# Mutating a minibinder against a TPM domain protein

The target was a TPM domain-containing protein from Pseudomonadota, possibly a single domain of it. Its site combined an exposed strand, flanking helices and a tryptophan-bearing loop. The 73-residue starting binder paired its own strand with the target's and laid two helices near that loop.

Target sequence: MNRLTRLFRHLWLDADDAQRAIGKDGLARLETKIGESEYAHTGQLCLCIEAGLPLRYLSRTLWRGEPIEEVLRDRAVTTFGKQRVWDTEDDNGVLIYLSLAEHHLEILADRGLSRHVPQADWQAIVDAAGSHLREGQIEEGLALALAGVHEHLARHFPAPAGSGNQKENRLPDRPILR

Starting binder: MSEFQKKVIEILKEYSDFLASLEKNPEFLETVIEDAFEADSLARVERILEKMKAYYNSKGGSEDGLFIFRSRF

Backbone model:
Amino acid sequence: MNRLTRLFRHLWLDADDAQRAIGKDGLARLETKIGESEYAHTGQLCLCIEAGLPLRYLSRTLWRGEPIEEVLRDRAVTTFGKQRVWDTEDDNGVLIYLSLAEHHLEILADRGLSRHVPQADWQAIVDAAGSHLREGQIEEGLALALAGVHEHLARHFPAPAGSGNQKENRLPDRPILR
Amino acid sequence: MSEFQKKVIEILKEYSDFLASLEKNPEFLETVIEDAFEADSLARVERILEKMKAYYNSKGGSEDGLFIFRSRF
């Protein structure tokens, strides 16, 4: 991709474009799925949809020649840290990160969950979601990723009976748009 | 500065090589520092620093503490 084309793509896209790609109803459905999932498991599930990278990240690939994949990884890992997805008793937090400008989906799973789940199962989840995303079916792709992650969280870290009402100490259900 | 905060700084000094490695990613450095000072115990400070170090340096399996799975579409 040409450097100027990449620059203008990221500068042109914003959170309103992320919202339009999914729609307000689609975002509400995804938020509902996250909330329903959190009653079933003890982990954390966070969804972030980023239209374009901020300049401090974009400049690393444009000016310093860093591979965009490494820059997106750093952005996603930083988001994992800032949203406190790491802050679980069983190391069972998961971030689903979507970059619209770079056409990139990442699932970041903490070690407590990923040690129970073969790498091939995770790759199958991202590939199935990616197939829908490639066709412009953003909500459908993200819903598949959420469902796949939910299945593993619920199976390996089921919520104890009567404990599902403690949402005030968990991450917000709302997807992050930026 | 509180006595707790002084002890947090002493622990941060023990991680100086890791923190120096973050100079090219100031947002992540800020996140690490902020999380450390918001912790409610020194044991938790150390847990945070070990986790963030493992997450930032993740290149392999479950031993590194964070797995990243990606699809380009």
């Amino acid at each position: 991709m040409n450097r100027l084309t990449r620059l203008f793509r990221h500068l042109w896209l914003d959170a309103d474009d992320a919202q339009r790609a999914i729609g307000k109803d689609g975002l509400a459905r995804l938020e509902t799925k996250i909330g329903e999932s959190e009653y079933a498991h003890t982990g954390q599930l966070c969804l972030c949809i980023e239209a374009g990278l901020p300049l401090r990240y974009l400049s690393r690939t444009l000016w310093r020649g860093e591979p965009i994949e490494e820059v997106l990884r750093d952005r996603a890992v930083t988001t994992f840290g800032k949203q406190r997805v790491w802050d679980t008793e069983d190391d069972n937090g998961v971030l689903i990160y979507l970059s619209l400008a770079e056409h990139h989906l990442e699932i970041l799973a903490d070690r407590g969950l990923s040690r129970h789940v073969p790498q091939a199962d995770w790759q199958a989840i991202v590939d199935a979601a990616g197939s829908h995303l490639r066709e412009g079916q953003i909500e459908e792709g993200l819903a598949l990723a959420l469902a796949g992650v939910h299945e593993h969280l619920a199976r390996h870290f089921p919520a104890p009976a009567g404990s599902g009402n403690q949402k005030e100490n968990r991450l917000p259900d709302r997807p992050i748009l930026r | 500065m509180s006595e707790f905060q002084k002890k947090v700084i002493e622990i941060l000094k023990e991680y100086s090589d890791f923190l120096a490695s973050l100079e090219k990613n100031p947002e992540f450095l800020e996140t690490v520092i902020e999380d450390a000072f918001e912790a409610d115990s020194l044991a938790r400070v150390e847990r945070i620093l070990e986790k963030m170090k493992a997450y930032y340096n993740s290149k392999g399996g479950s031993e590194d503490g964070l797995f990243i799975f990606r699809s380009r579409f």

All structures and binding effects here were predicted, and none was measured. Mutated positions are the binder's, and their contact partners are the target's. Each mutant was built on and compared with the incumbent, the best design so far.

## Phe69Ile

Phe69, on the binder's strand, paired with the backbone of Ile107 and rested against Gln119, Trp122 and Val126. With isoleucine, predicted affinity rose sharply, and this mutant became the incumbent. Ile69 traded Gln119 for Gln123, while binder Phe67 gained packing against Ala109 and Trp122. A smaller, beta-branched residue probably suited the strand and left its neighbour room.

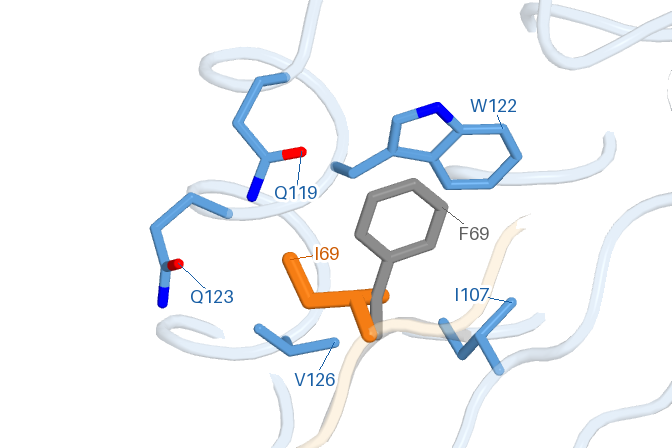
Phe69Ile near Ile107, Trp122 and Val126, with the old side chain gray, the new one orange and target residues blue. The close-ups each come from a single predicted structure, whose polar contacts are dashed; the discussion ignores those that don't recur across predictions.

## Ser71Arg

Further along the strand, Ser71 paired with Leu105 and touched Val126. Arginine left predicted affinity about level. It formed a salt bridge with Asp127 but approached the positive Arg134, so the effects may have cancelled.

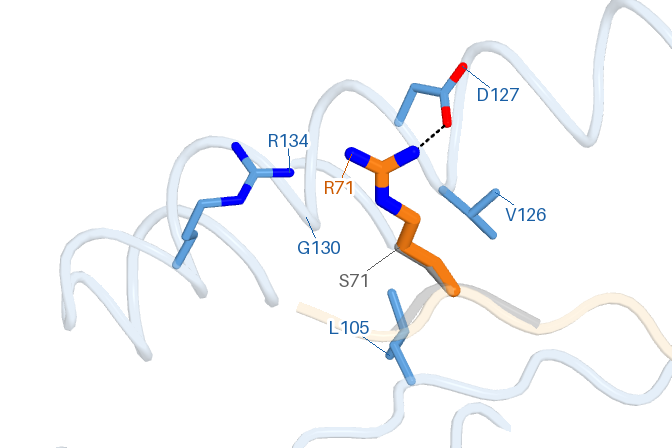
Ser71Arg beside target Asp127 and Arg134.

## Glu34Ser + Ile69Phe

Glu34, in helix 2, had no lasting partner, while Ile69 lay against Trp122, Gln123 and Val126. The pair brought a large predicted loss. Ser34 stayed unengaged, and binder Phe67 lost Ala109, Gln119 and Trp122. Undoing Phe69Ile was the likely cause.

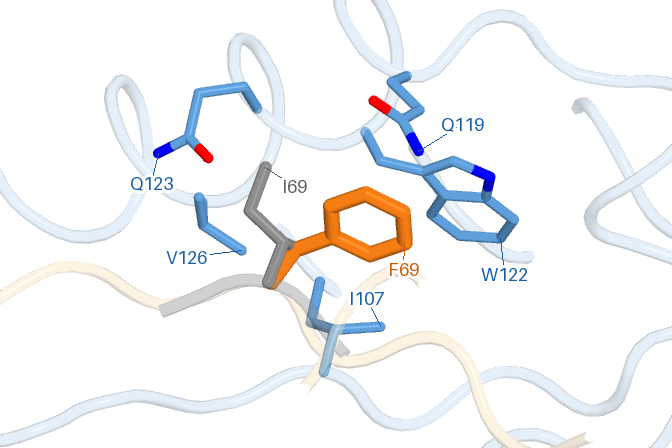
Ile69Phe among target Gln119, Trp122 and Val126.

## Tyr55Ile + Arg70Ser

Tyr55, in helix 3, touched Phe80 and Trp86 and hydrogen-bonded to Asp110. Strand residue Arg70 lay against His104 and Glu106. The modelled interaction got stronger, and both mutations were carried forward. Ile55 kept the aromatic contacts without Asp110, and Ser70 hydrogen-bonded to Arg73 and Glu106. Serine may fit better beside the target's positive Arg73, but neither mutation was tested alone.

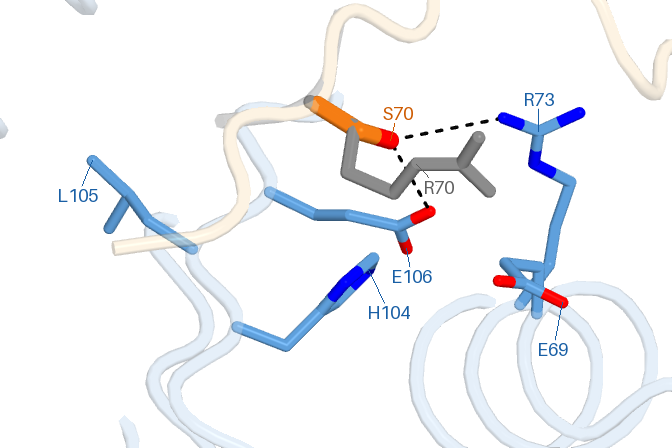
Arg70Ser with target Arg73, His104 and Glu106.

## Glu38Arg

Glu38, in helix 2, formed a salt bridge with Arg84. Reversing its charge made no real difference to predicted binding. Arg38 faced a like charge, so the original bridge probably mattered little, or a new one between binder Lys51 and target Asp110 compensated.

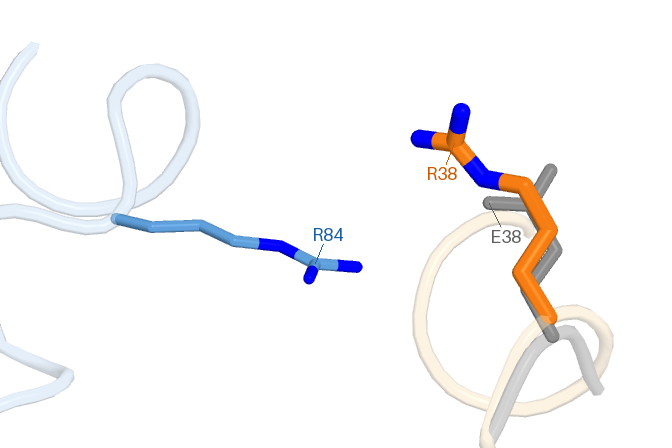
Glu38Arg next to target Arg84.

## Asn25Asp + Ser71Val

Loop residue Asn25 hydrogen-bonded to Tyr57 and Thr78, and Ser71 sat by Leu105 and Val126. This mutant was expected to be a weaker binder. Val71 added packing against Leu105, but Asp25 lost both hydrogen bonds. Removing the amide donor may have been costly, although valine could also have contributed.

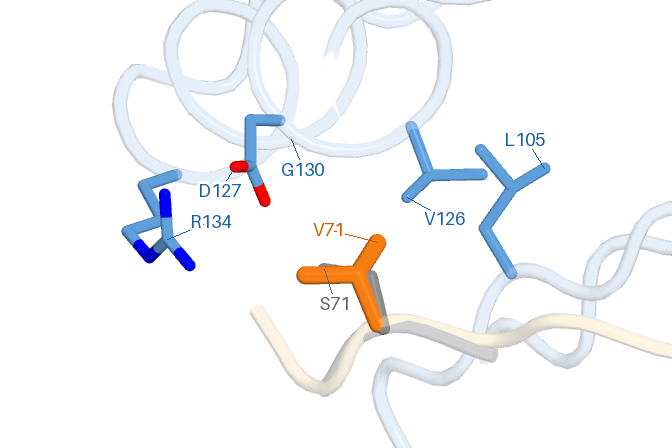
Ser71Val alongside target Leu105 and Val126.

## Glu38Arg + Ser71Arg

Glu38 paired with Arg84, and Ser71 touched Val126. With arginine at both positions, predicted affinity held steady. Arg71 reached Asp127, but each new side chain also neared a target arginine, plausibly offsetting that attraction.

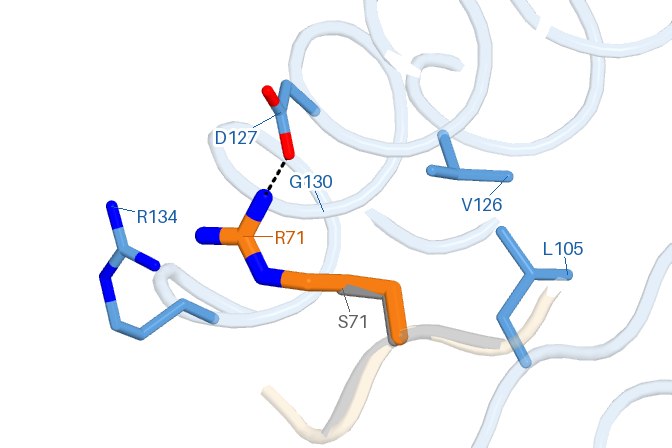
Ser71Arg near target Val126, Asp127 and Arg134.

## Ser71Arg

Ser71, still contacting Leu105 and Val126, was now mutated alone beside the binder's Ser70. The modelled interaction was about as strong as before. The Asp127 bridge returned, perhaps balanced by nearby Arg134 and by binder Arg72 losing Glu102 and His104.

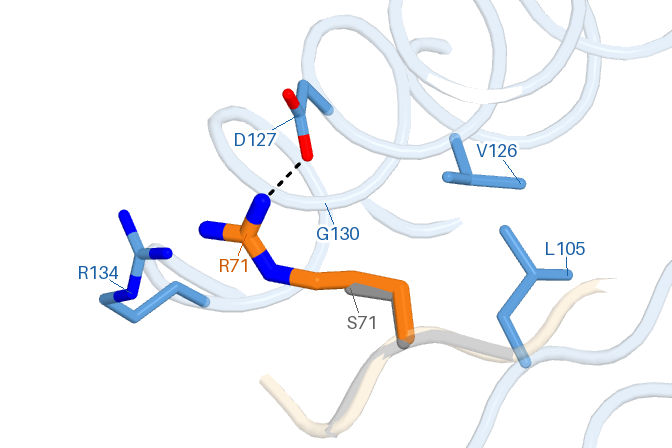
Ser71Arg with target Leu105, Asp127 and Arg134.

## Arg72Lys

Arg72, ending the strand, bridged to target Glu69 and Glu102, touched His104 and lay near Arg6. Lysine gave neither a predicted gain nor a loss. It only grazed Glu102, His103 and Arg134, suggesting that the arginine's bridges added little overall.

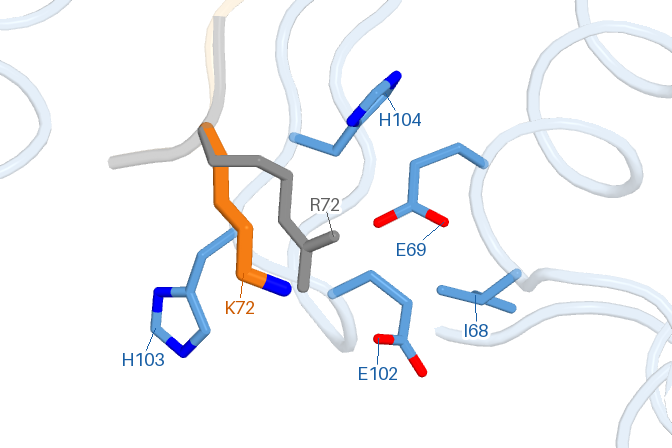
Arg72Lys near target Glu69, Glu102 and His104.

## Met52Leu

Met52, in helix 3, nestled against Gly81 and Trp86. Predicted affinity was essentially unchanged with leucine. It lost Gly81 but still covered Trp86, which may be this position's main job.

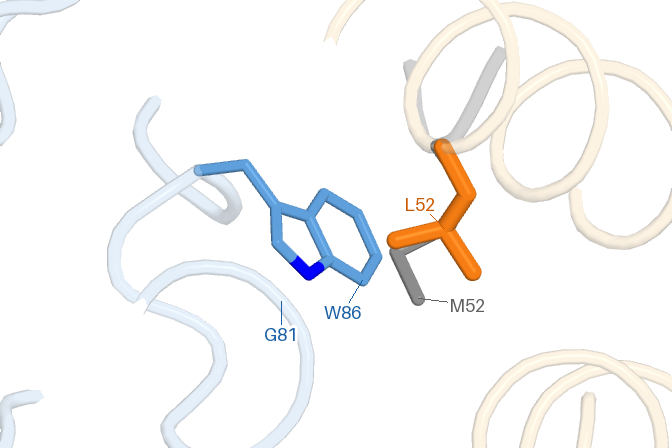
Met52Leu by target Gly81 and Trp86.

## Thr31Val + Ser71Arg

Thr31, in helix 2, leaned on Lys82, and Ser71 on Val126. Predicted affinity fell steeply. Val31 still touched Lys82, and Arg71 again bridged to Asp127. Since Ser71Arg alone was neutral, suspicion fell on Thr31Val or the combination, though the contacts did not explain so large a drop.

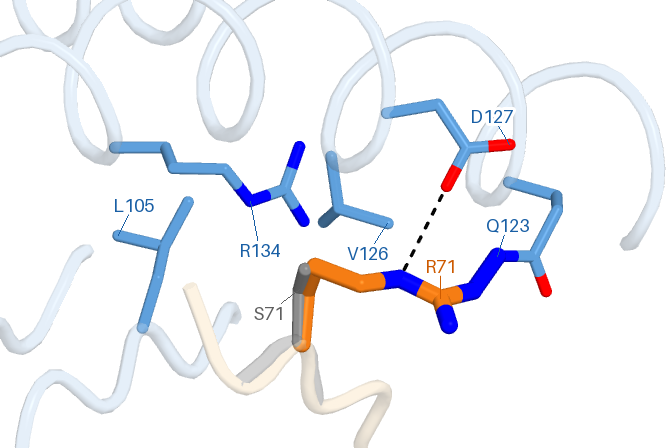
Ser71Arg among target Gln123, Val126 and Asp127.

## Asp64Gln + Ile69Glu

Loop residue Asp64 only brushed Arg111, whereas Ile69 sat against Trp122, Gln123 and Val126. These mutations were predicted to weaken binding greatly. Gln64 found no steady partner, and the binder's Glu69 kept its neighbours and hydrogen-bonded to Gln119. Putting a charge on a largely hydrophobic patch was a plausible cost, but it was not isolated.

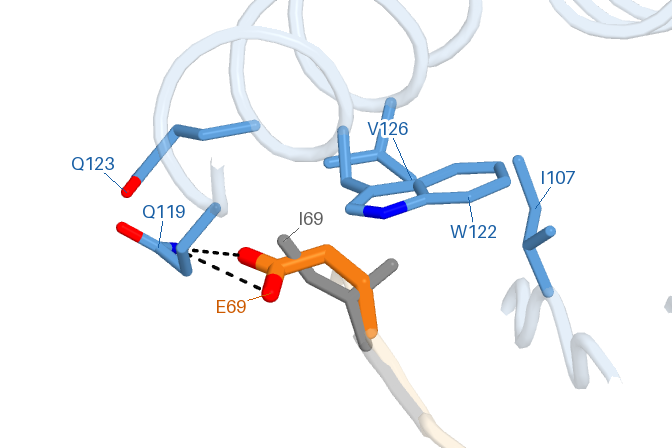
Ile69Glu with target Gln119, Trp122 and Val126.

## Glu34Asp + Ser71Arg

Glu34 made no persistent contact, and Ser71 adjoined Leu105 and Val126. This mutant was expected to bind about as well as the incumbent. Asp34 remained free of the target, while Arg71 again met both Asp127 and Arg134, probably an even trade.

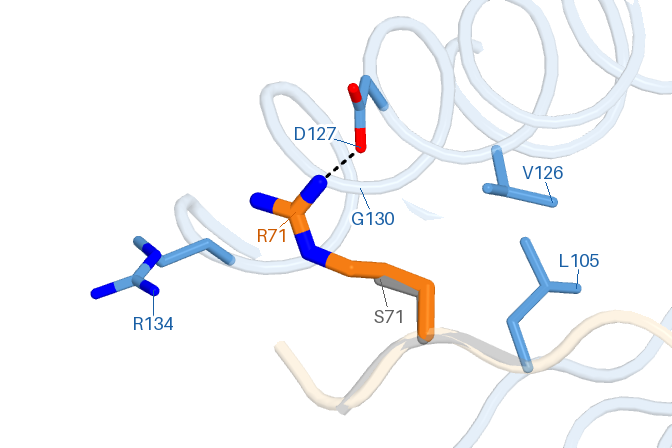
Ser71Arg beside target Asp127, Gly130 and Arg134.

## Phe28Glu + Ile55Asn

Phe28, in helix 2, covered Val77 and Thr78, and Ile55 covered Phe80 and Trp86. The predicted loss was large. The mutant could not be placed reliably on the target, so its contacts were unknown. Two polar replacements probably disrupted hydrophobic packing, with neither separately to blame.

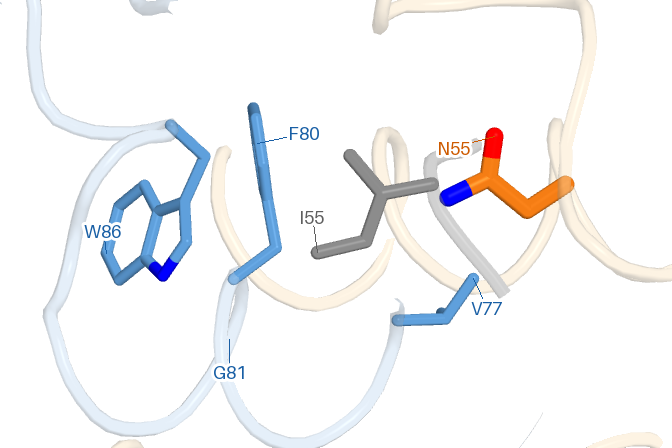
Ile55Asn, overlaid on the incumbent's pose, near target Phe80 and Trp86.

## Arg44Lys + Ile55Tyr

Arg44, in helix 3, bridged to Asp87 close to Arg84, and Ile55 touched Phe80 and Trp86. The modelled interaction got much weaker. Lys44 kept the bridge and reached Trp86, and Tyr55 regained Asp110, but binder Arg47 lost Asp87 and binder Lys51 lost its Trp86 packing. The bulkier tyrosine may have shifted the helix, although the lysine could not be excluded as a cause.

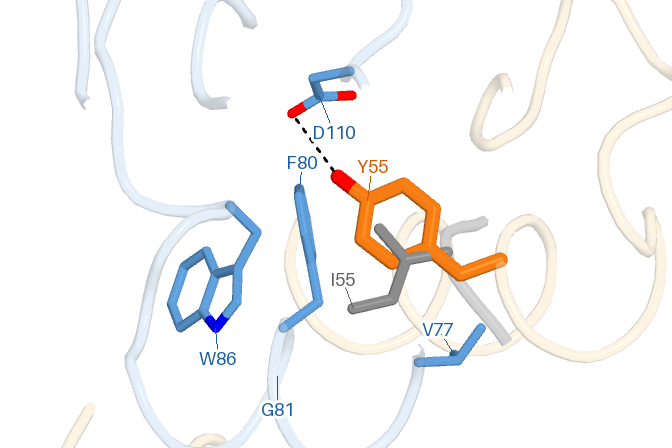
Ile55Tyr with target Phe80, Trp86 and Asp110.

## Arg47Pro + Ile48Tyr

In helix 3, Arg47 engaged Asp87 and the Thr88 backbone, while Ile48 rested on Trp86. Predicted affinity fell. Tyr48 still touched Trp86, but Pro47 lost both partners. Proline may also have distorted the helix, or tyrosine crowded it.

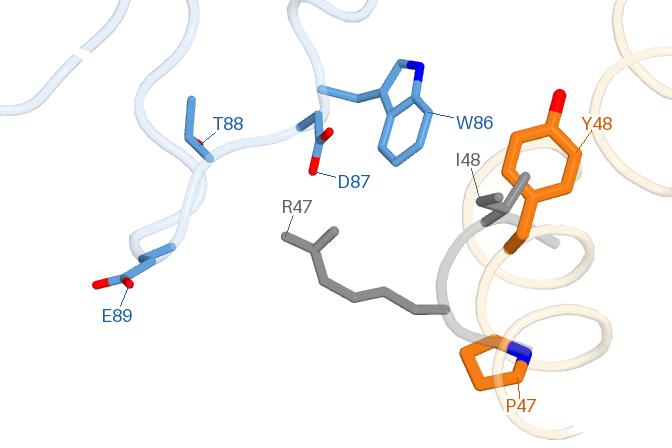
Arg47Pro + Ile48Tyr beside target Trp86, Asp87 and Thr88.

## Asp35Asn

Asp35, in helix 2, made a salt bridge with Arg84. The neutral amide left modelled binding much the same. Asn35 hydrogen-bonded to Arg84 and the Gly81 backbone and touched Trp86, which likely made up for the missing charge.

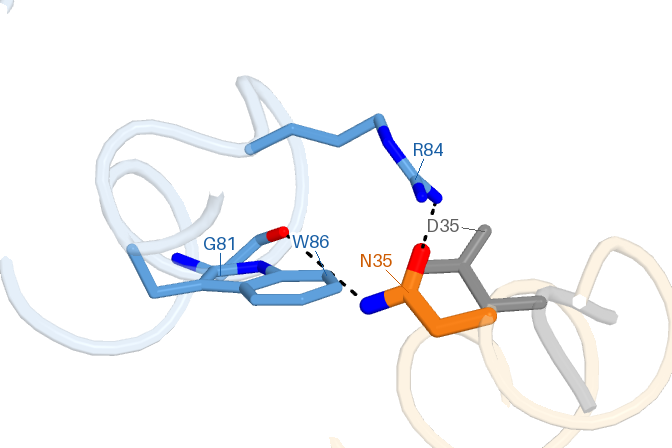
Asp35Asn among target Gly81, Arg84 and Trp86.

## Ile68Pro

Strand residue Ile68 lay against Arg73 and Leu108. Proline was predicted to weaken binding. It kept only Arg73, and binder Ser70 lost its hydrogen bond to Glu106. Reduced packing and proline's poor fit in strands were the likely reasons.

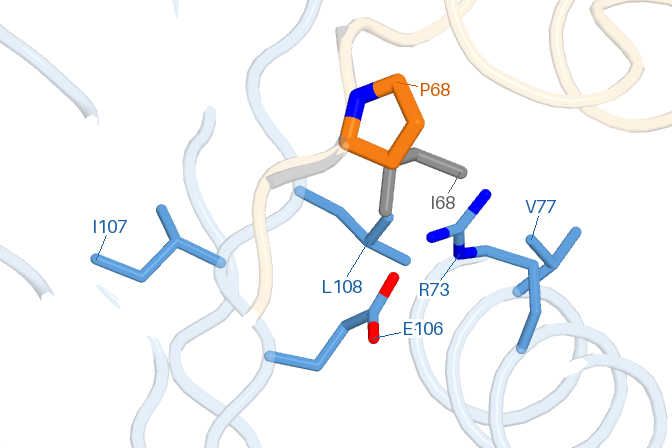
Ile68Pro near target Arg73, Glu106 and Leu108.

## The final design and what this target wants

The best design carried Tyr55Ile + Phe69Ile + Arg70Ser. Its interface was modelled with confidence, and it was expected to be a much stronger binder than the start.

Final binder: MSEFQKKVIEILKEYSDFLASLEKNPEFLETVIEDAFEADSLARVERILEKMKAIYNSKGGSEDGLFIISSRF

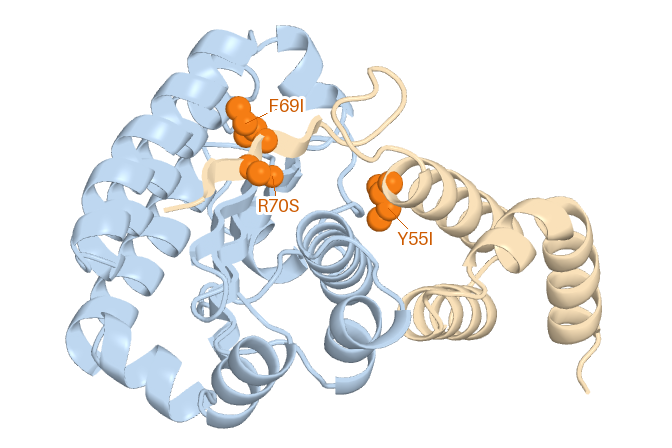
The final complex, with the target pale blue, the binder pale orange and the mutated side chains as orange spheres.

The predictions favored a binder strand paired along target His103 to Ala109. The clearest preference was isoleucine at binder position 69, facing Trp122 and Val126. Around it, the binder kept Phe67 against Trp122, Ile68 against Leu108, a small polar Ser70 by Arg73 and Glu106, and the never-mutated Phe73 against Leu98 and Leu133.

On the binder's helices, the favored design placed hydrophobic residues at 28, 48, 52 and 55 over target Val77, Phe80 and Trp86. It also retained binder Asn25, Thr31 and Arg47, though most of this evidence came from paired mutations.

Binder positions 34, 35, 38, 52 and 72 tolerated substitutions, as did 71 with arginine, and that extra salt bridge brought no predicted gain. The predictions argued against proline in the strand and, less directly, against proline in helix 3, tyrosine at 55, and polar or charged residues on the hydrophobic patches.